# Side-chain swaps in a minibinder against an HMA domain-containing protein

The target is an HMA domain-containing protein, or possibly one domain of it.

Target sequence: MEENNMKKKFKLQDLDCANCAAKMEEAIKKIEGVSDATVSFMAQKMTIEADDSRFDEIMKEVVSVCRKVEPDCVILL

Starting minibinder: SRAERRRQAEELADFGEMLQDALAQLQQYSSAEARELRRMARSLMRENRALRAEVEAGGDIREAFARFMEKLLEFMDLRAAFIKRARRQ

The predicted pose of the binder on its target:
Amino acid sequence: MEENNMKKKFKLQDLDCANCAAKMEEAIKKIEGVSDATVSFMAQKMTIEADDSRFDEIMKEVVSVCRKVEPDCVILL
Amino acid sequence: SRAERRRQAEELADFGEMLQDALAQLQQYSSAEARELRRMARSLMRENRALRAEVEAGGDIREAFARFMEKLLEFMDLRAAFIKRARRQ
Repeated sequence: MEENNMKKKFKLQDLDCANCAAKMEEAIKKIEGVSDATVSFMAQKMTIEADDSRFDEIMKEVVSVCRKVEPDCVILL
Repeated sequence: SRAERRRQAEELADFGEMLQDALAQLQQYSSAEARELRRMARSLMRENRALRAEVEAGGDIREAFARFMEKLLEFMDLRAAFIKRARRQ
């Protein structure tokens, strides 16, 4: 089975601190199928690189883990 | 290097977009604090445009970028605090 990755960038609303961004990034990197993630407090953006065939499923988990870290932060899909 | 210049330009573009979004969000508030925050955002947008132009020209923006980043961080902290207060009222 070939591994194919997709890389997408998303805007964030109301990410309030650099520590929150770091915690989100760390949590996202632990999700199965995610090969890389960045969360930028200063740019209010995140970049996710993950398994193309499961990307939508993975993004549902990304939203879930980020909500646990910062409930007020919204990921614009 | 060319790669470094492109990365800087991408960062500055991202910051400019964030500032535009922040300005738009702040327009729904009429308080003196909101007006001051909008003024800060517009000033940072002007600095951002100047830095982007200098990067395109191949200039050294190291010192100006550092000063911009300090002001940007201060703005983001003040904005976050304001929005949290505004939502609780």

Every structure and every change in binding described here is a computed prediction, not a measurement.

## 1. R87N

Arg87, on the binder's third helix, forms a salt bridge with the target's Asp14. Is R87N bad news for binding?

Yes, predicted binding suffers, and the variant has no reliable placement on the target. Asparagine is shorter than arginine and uncharged, so losing the salt bridge is the likely cause. The starting design remains the baseline, our best design so far.

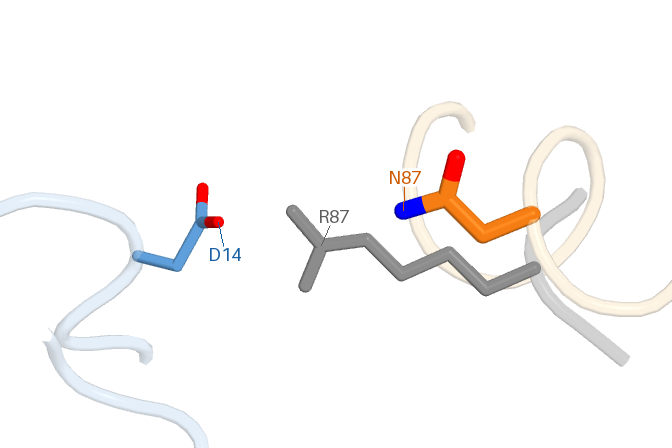
R87N beside the target's Asp14, with the old side chain in gray, the new one in orange and the target residue in blue. These views use one predicted model apiece and draw its polar contacts as dashes; a bond that most other predictions lack is treated as absent in the text.

## 2. F15L

On the binder's first helix, Phe15 rests against the target's Met42 and Ala43. After F15L, does binding go down?

No, it is predicted to stay level. Leucine touches the same two residues, which suggests that a smaller hydrophobic side chain can do this job without a ring. The baseline keeps Phe15.

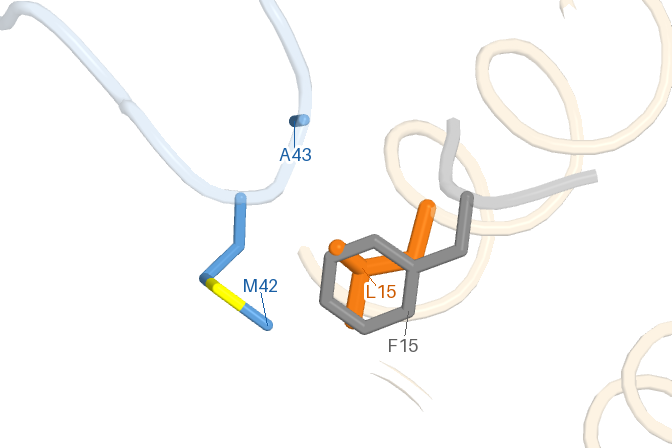
F15L next to the target's Met42 and Ala43.

## 3. M18N

The binder's Met18, a turn further along, lies against the target's Ala43 and Gln44. Imagine a binder that differs from the baseline only by M18N. How would its affinity compare?

Its predicted affinity is higher. Asn18 keeps both contacts and adds a hydrogen bond to the backbone of the target's Met42, while the binder's Leu73 picks up a contact with the target's Phe41. The amide plausibly helps by satisfying a backbone group that methionine could not. M18N is carried forward.

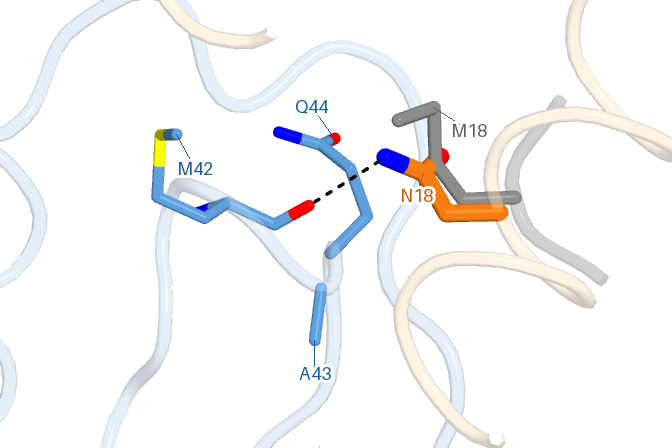
M18N with the target's Met42, Ala43 and Gln44.

## 4. N18F

The binder's Asn18 now hydrogen-bonds to the target's backbone at Met42 and touches Ala43 and Gln44. How does N18F change affinity?

It probably lowers it a great deal, and the prediction settles on no convincing complex. A phenyl ring cannot make that hydrogen bond and may be too bulky to sit so near the target's backbone. Asn18 stays.

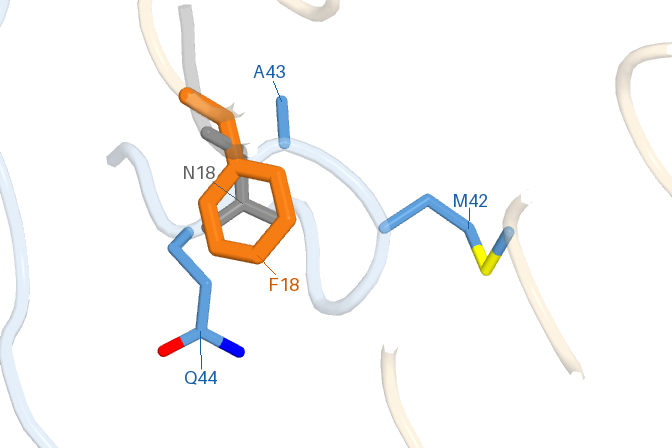
N18F with the target's Met42, Ala43 and Gln44.

## 5. D21A and M76Y

The binder's Asp21, on helix 1, forms a salt bridge with the target's Lys11, and its Met76, on helix 3, leans on the target's Phe41 and Gln44. Is a variant with both D21A and M76Y likely to gain or lose affinity?

It is predicted to lose heavily, and its position on the target becomes uncertain. Alanine removes a charge pair, and tyrosine puts a rigid ring where a flexible chain was. Either or both could be responsible, and neither swap is kept.

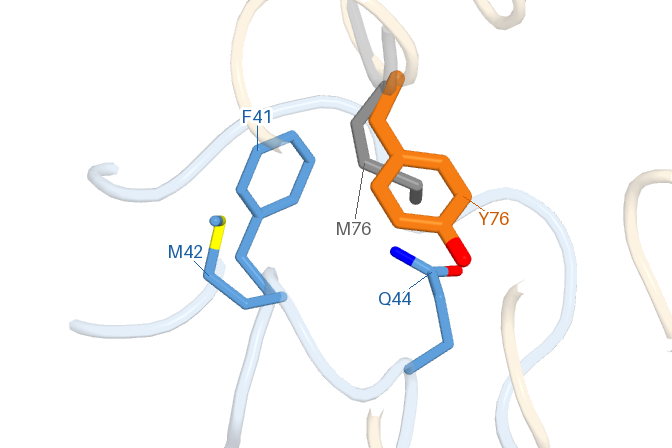
M76Y, laid onto the earlier design's pose, with the target's Phe41, Met42 and Gln44.

## 6. E17R

Glu17, on the binder's first helix, lies along the target's Lys11 and forms salt bridges with both Lys11 and Lys45. Does the E17R variant still hold onto the target as well as before?

No, it is predicted to hold on far less well, with no dependable bound arrangement. The likely reason is that a positive charge beside two lysines turns attraction into repulsion. The baseline keeps Glu17.

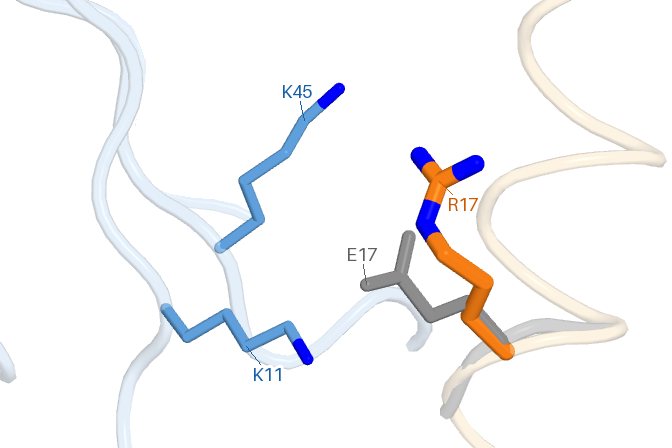
E17R beside the target's Lys11 and Lys45.

## 7. F15Y and S43V

The binder's Phe15 touches the target's Met42 and Ala43, while its own Ser43, on helix 2, makes no lasting contact with the target. Is the pair F15Y and S43V bad news for binding?

No, good news: predicted binding rises. Tyr15 touches the same two residues and Val43 still has no consistent partner on the target, so the contacts do not explain the gain. We cannot credit either swap alone, and both enter the baseline.

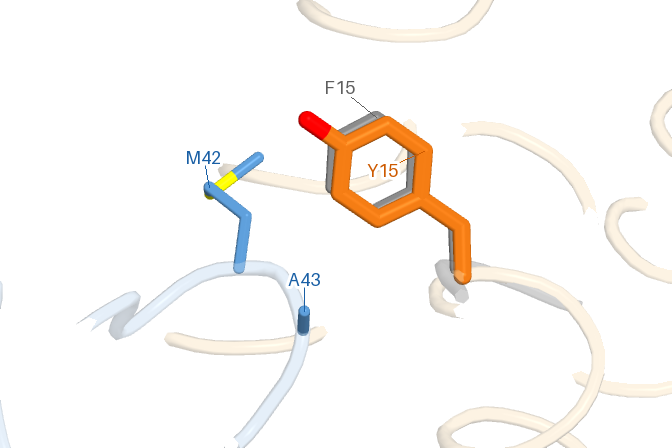
F15Y next to the target's Met42 and Ala43.

## 8. D14Y

The binder has its own Asp14, on helix 1, which forms salt bridges with the target's Lys9 and Lys45 and rests against the latter. After D14Y, does binding go down?

Yes, predicted binding drops steeply, and the variant cannot be placed with confidence. Tyrosine removes the negative charge and adds bulk, so it presumably makes a poor partner for the two lysines. Asp14 stays in the binder.

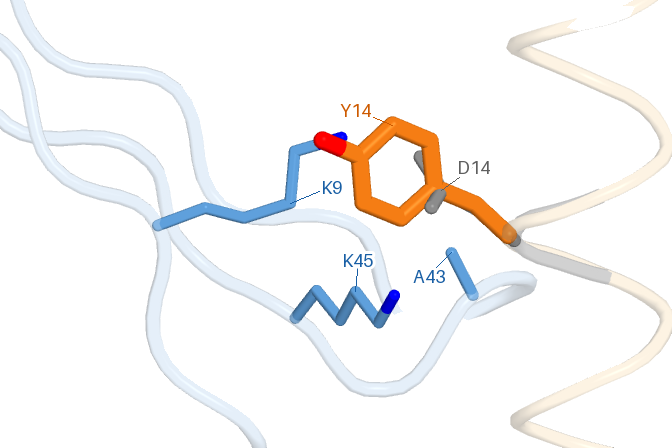
D14Y, laid onto the earlier design's pose, with the target's Lys9, Ala43 and Lys45.

## 9. N18D

Return to the binder's Asn18, hydrogen-bonded to the target's Met42 backbone and nestled against Ala43 and Gln44. Picture the baseline with only N18D changed. How would its affinity compare?

Its computed affinity is much lower, and no trustworthy complex emerges. Aspartate has nearly the shape of asparagine, but it is charged and its side chain cannot donate a hydrogen bond. If the partner is a backbone carbonyl, as seems plausible, that would account for the loss. The baseline keeps Asn18.

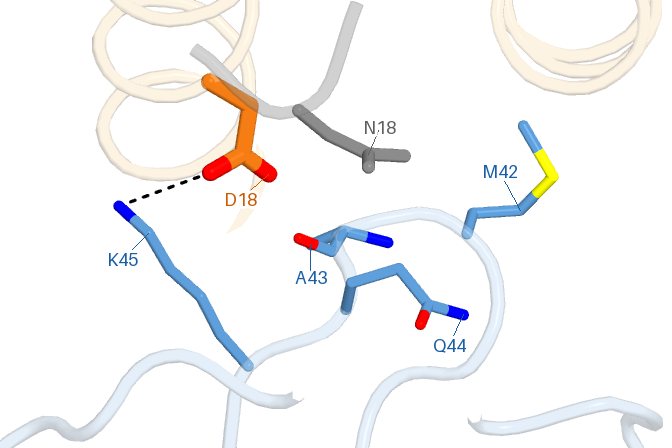
N18D with the target's Met42, Ala43, Gln44 and Lys45.

## 10. Y15F and N18T

The binder's Tyr15 covers the target's Met42 and Ala43, next to where its Asn18 bonds to the Met42 backbone. How do Y15F and N18T together change affinity?

They probably lower it, according to the prediction. Phe15 keeps the same contacts. Thr18 still touches the target's Ala43 and Gln44, but its hydrogen bond goes to the backbone of Ala43, and the binder's Asp77 gains a contact with the target's Phe41. The shifted bond, the missing tyrosine hydroxyl or both may be at fault. Neither swap is kept.

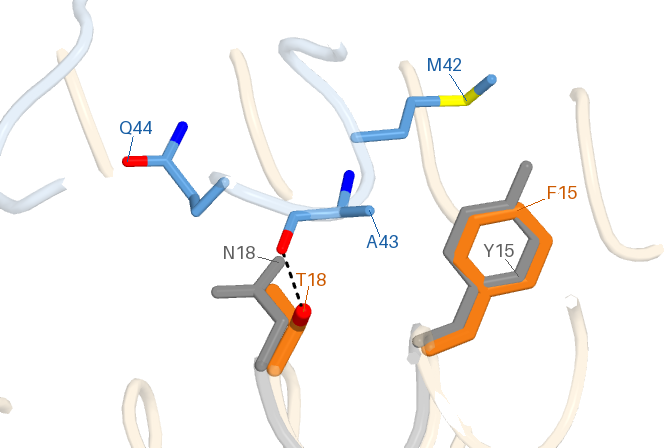
N18T and Y15F with the target's Met42, Ala43 and Gln44.

## 11. D14G

Consider again the binder's Asp14, paired with the target's Lys9 and Lys45. Is the D14G variant likely to gain or lose affinity?

It is expected to lose a lot. Gly14 only grazes the target's Ala43, and the binder's Glu17 loses both its packing and its salt bridge with the target's Lys11. Since large tyrosine and tiny glycine both fare badly, the missing charge is the likeliest shared cause, though glycine may also loosen the helix. The baseline is unchanged.

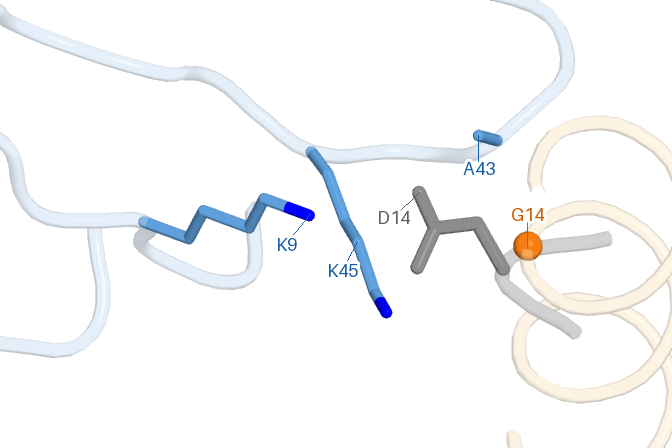
D14G with the target's Lys9, Ala43 and Lys45.

## 12. M69E

Met69, on the binder's third helix, sits against the target's Met42. Does the M69E variant hold onto the target as well as before?

Yes, and in the prediction even better. Glu69 still touches Met42, perhaps through the nonpolar stem of its side chain, while the binder's Arg79 loses its salt bridge with the target's Asp14. These contacts offer no clear reason for the improvement. M69E joins the baseline.

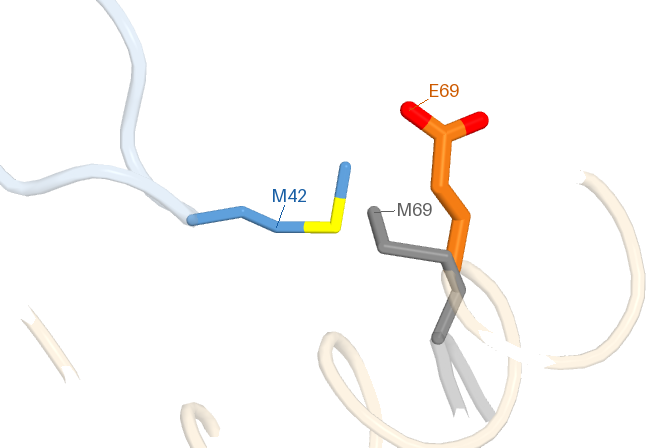
M69E beside the target's Met42.

## 13. L72S

One turn along helix 3, the binder's Leu72 also presses on the target's Met42. Is L72S bad news for binding?

Yes, modelled binding suffers. Ser72 still reaches Met42, but the binder's Glu17 no longer lies against the target's Lys11. A small polar side chain probably covers the greasy methionine less well than leucine does. Leu72 stays.

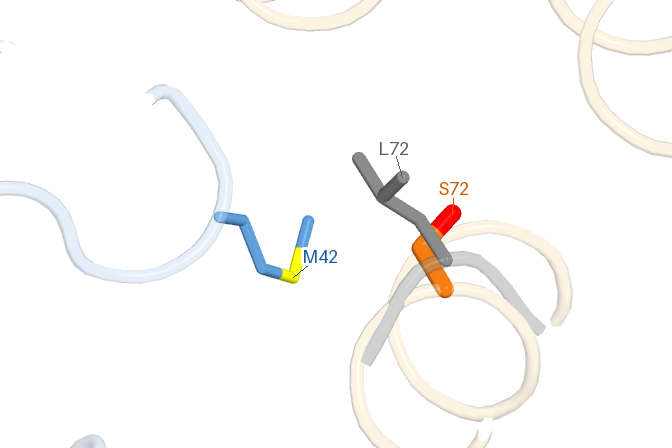
L72S beside the target's Met42.

## 14. L72F

Stay with the binder's Leu72 and its contact with the target's Met42. After L72F, does binding go down?

Yes, it is predicted to fall sharply. Phe72 touches Met42, and again the binder's Glu17 loses its packing against the target's Lys11. Taken with serine, this suggests that fit matters as well as greasiness, and that the wrong size here may disturb contacts on another helix. The baseline keeps leucine.

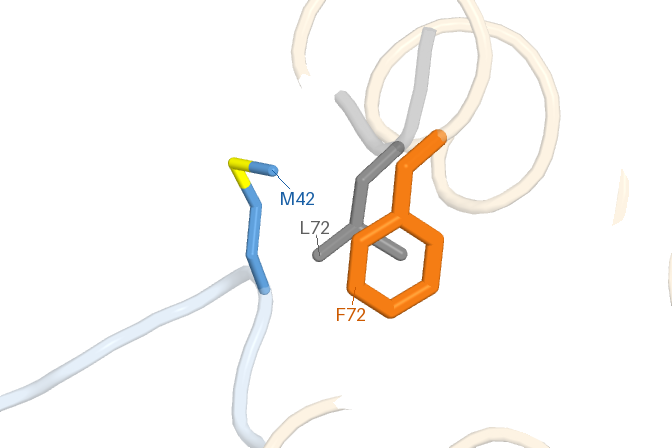
L72F beside the target's Met42.

## 15. K84I

In the baseline, Lys84 on the binder's third helix rests on the target's Asp16 and forms a salt bridge with it. Would you expect K84I to gain or lose affinity?

Likely neither, as predicted affinity holds. Ile84 keeps the contact without the charge pair, so this salt bridge seems to add little, or the new packing makes up for it. The swap is not carried forward.

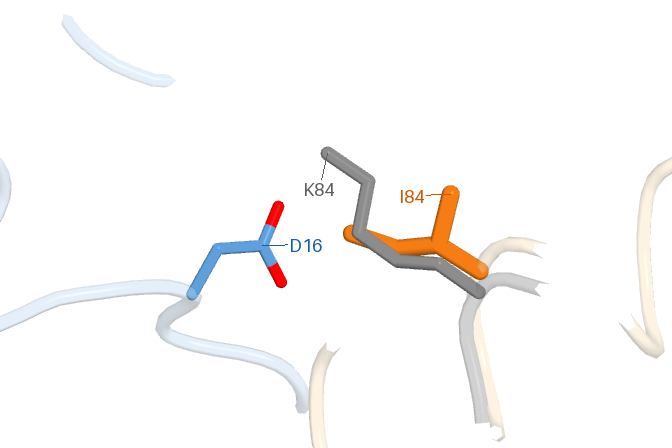
K84I next to the target's Asp16.

## 16. R87K

The binder's Arg87 is still paired with the target's Asp14. Does the R87K variant hold on as well as the baseline?

Yes, it is predicted to hold just as well, and Lys87 preserves the salt bridge. Set beside the loss with asparagine, this suggests that the position needs a long, positive side chain, and that either kind will serve. Arg87 remains in the baseline.

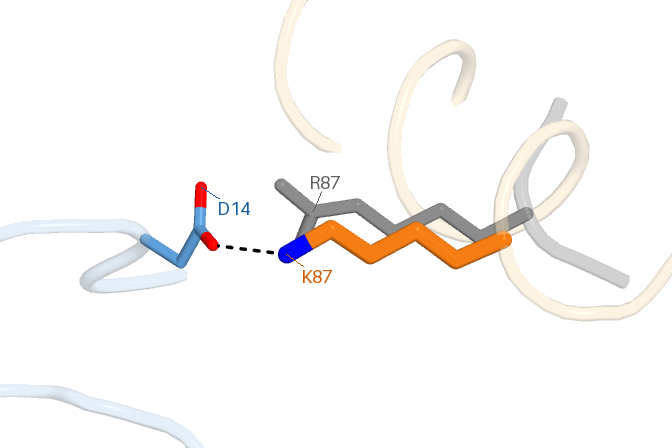
R87K next to the target's Asp14.

## 17. A24R and L73N

The binder's Ala24, on helix 1, has no regular contact with the target, whereas its Leu73, on helix 3, touches the target's Phe41 and Met42. Imagine making just A24R and L73N. How would affinity compare?

Predicted affinity is roughly unchanged. Arg24 finds no steady partner on the target, and Asn73 keeps the Met42 contact but loses Phe41. Both positions may be tolerant, although one swap could be masking the other. Neither is adopted.

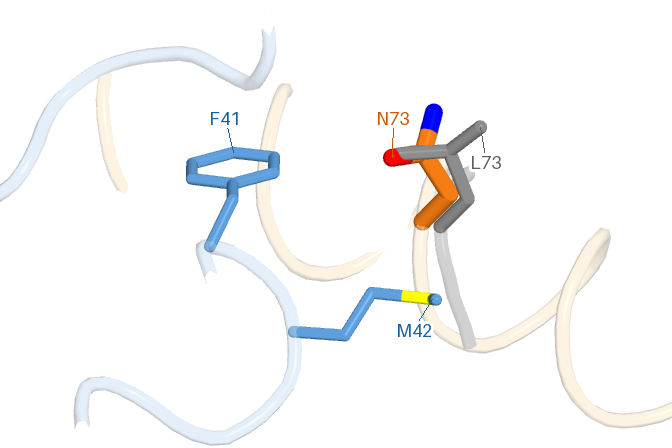
L73N with the target's Phe41 and Met42.

## 18. M76I

The binder's Met76 stretches across the target's Phe41 and Gln44. How does M76I change affinity?

The prediction is that it lowers it greatly. Ile76 touches the target's Phe41 and Met42 but no longer Gln44, and the binder's Glu17 gains packing against the target's Lys45. Isoleucine is hydrophobic too, so its shorter, branched shape is the probable trouble. Met76 stays.

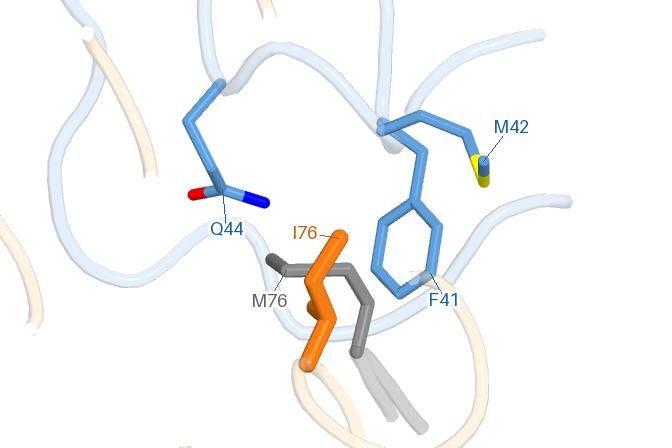
M76I with the target's Phe41, Met42 and Gln44.

## 19. M76H and R87Y

On the binder's third helix, Met76 meets the target's Phe41 and Gln44, and Arg87 pairs with the target's Asp14. Is combining M76H and R87Y bad news for binding?

Yes, predicted binding suffers badly, leaving no reliable picture of the complex. Histidine is stiffer and more polar than methionine, and tyrosine lacks arginine's charge. Earlier single swaps make both positions suspects, but this trial cannot divide the blame. Neither swap is kept.

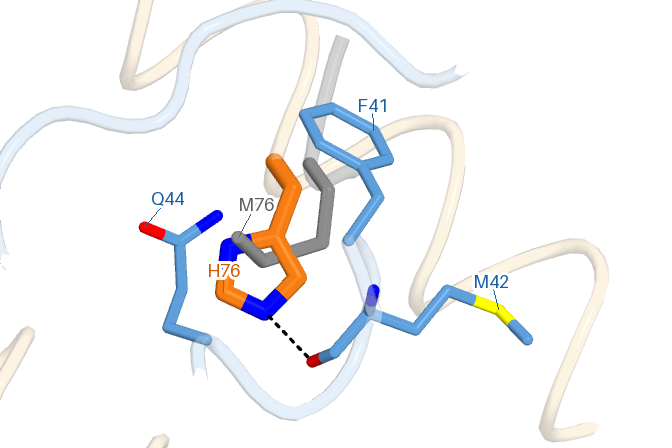
M76H with the target's Phe41, Met42 and Gln44.

## What this target wants from a binder

The best design carries M18N, F15Y, S43V and M69E. It is predicted to bind far better than the starting design, and its interface is modelled with confidence.

Final sequence: SRAERRRQAEELADYGENLQDALAQLQQYSSAEARELRRMARVLMRENRALRAEVEAGGDIREAFARFEEKLLEFMDLRAAFIKRARRQ

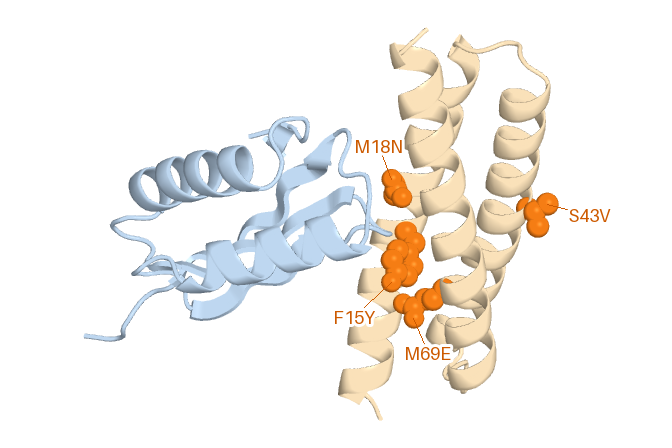
The final complex, with the target in pale blue, the binder in pale orange and the side chains that differ from the start as orange spheres.

On the binder's first helix, the predictions favor acidic side chains facing the target's Lys9, Lys11 and Lys45. Avoid removing the charge at binder position 14 or reversing it at 17. The binder's Asp21 fits the same pattern, though it is never swapped alone. At position 18 they favor asparagine, a neutral amide that can hydrogen-bond to the target's Met42 backbone. Methionine does less well there, and phenylalanine and aspartate do far worse.

Around the target's Phe41 and Met42 loop, the predictions favor hydrophobic side chains of a particular shape: leucine at binder position 72 rather than serine or phenylalanine, and flexible methionine at 76 rather than isoleucine. Rings at 76 also look risky, though they appear only in paired swaps. Position 15 accepts leucine or phenylalanine, and tyrosine there is favored in company with Val43. At 69, glutamate is preferred to methionine for reasons the contacts leave open.

Near the binder's C-terminus, the predictions favor arginine or lysine at 87, facing the target's Asp14, while the salt bridges from the binder's Arg79 and Lys84 appear dispensable.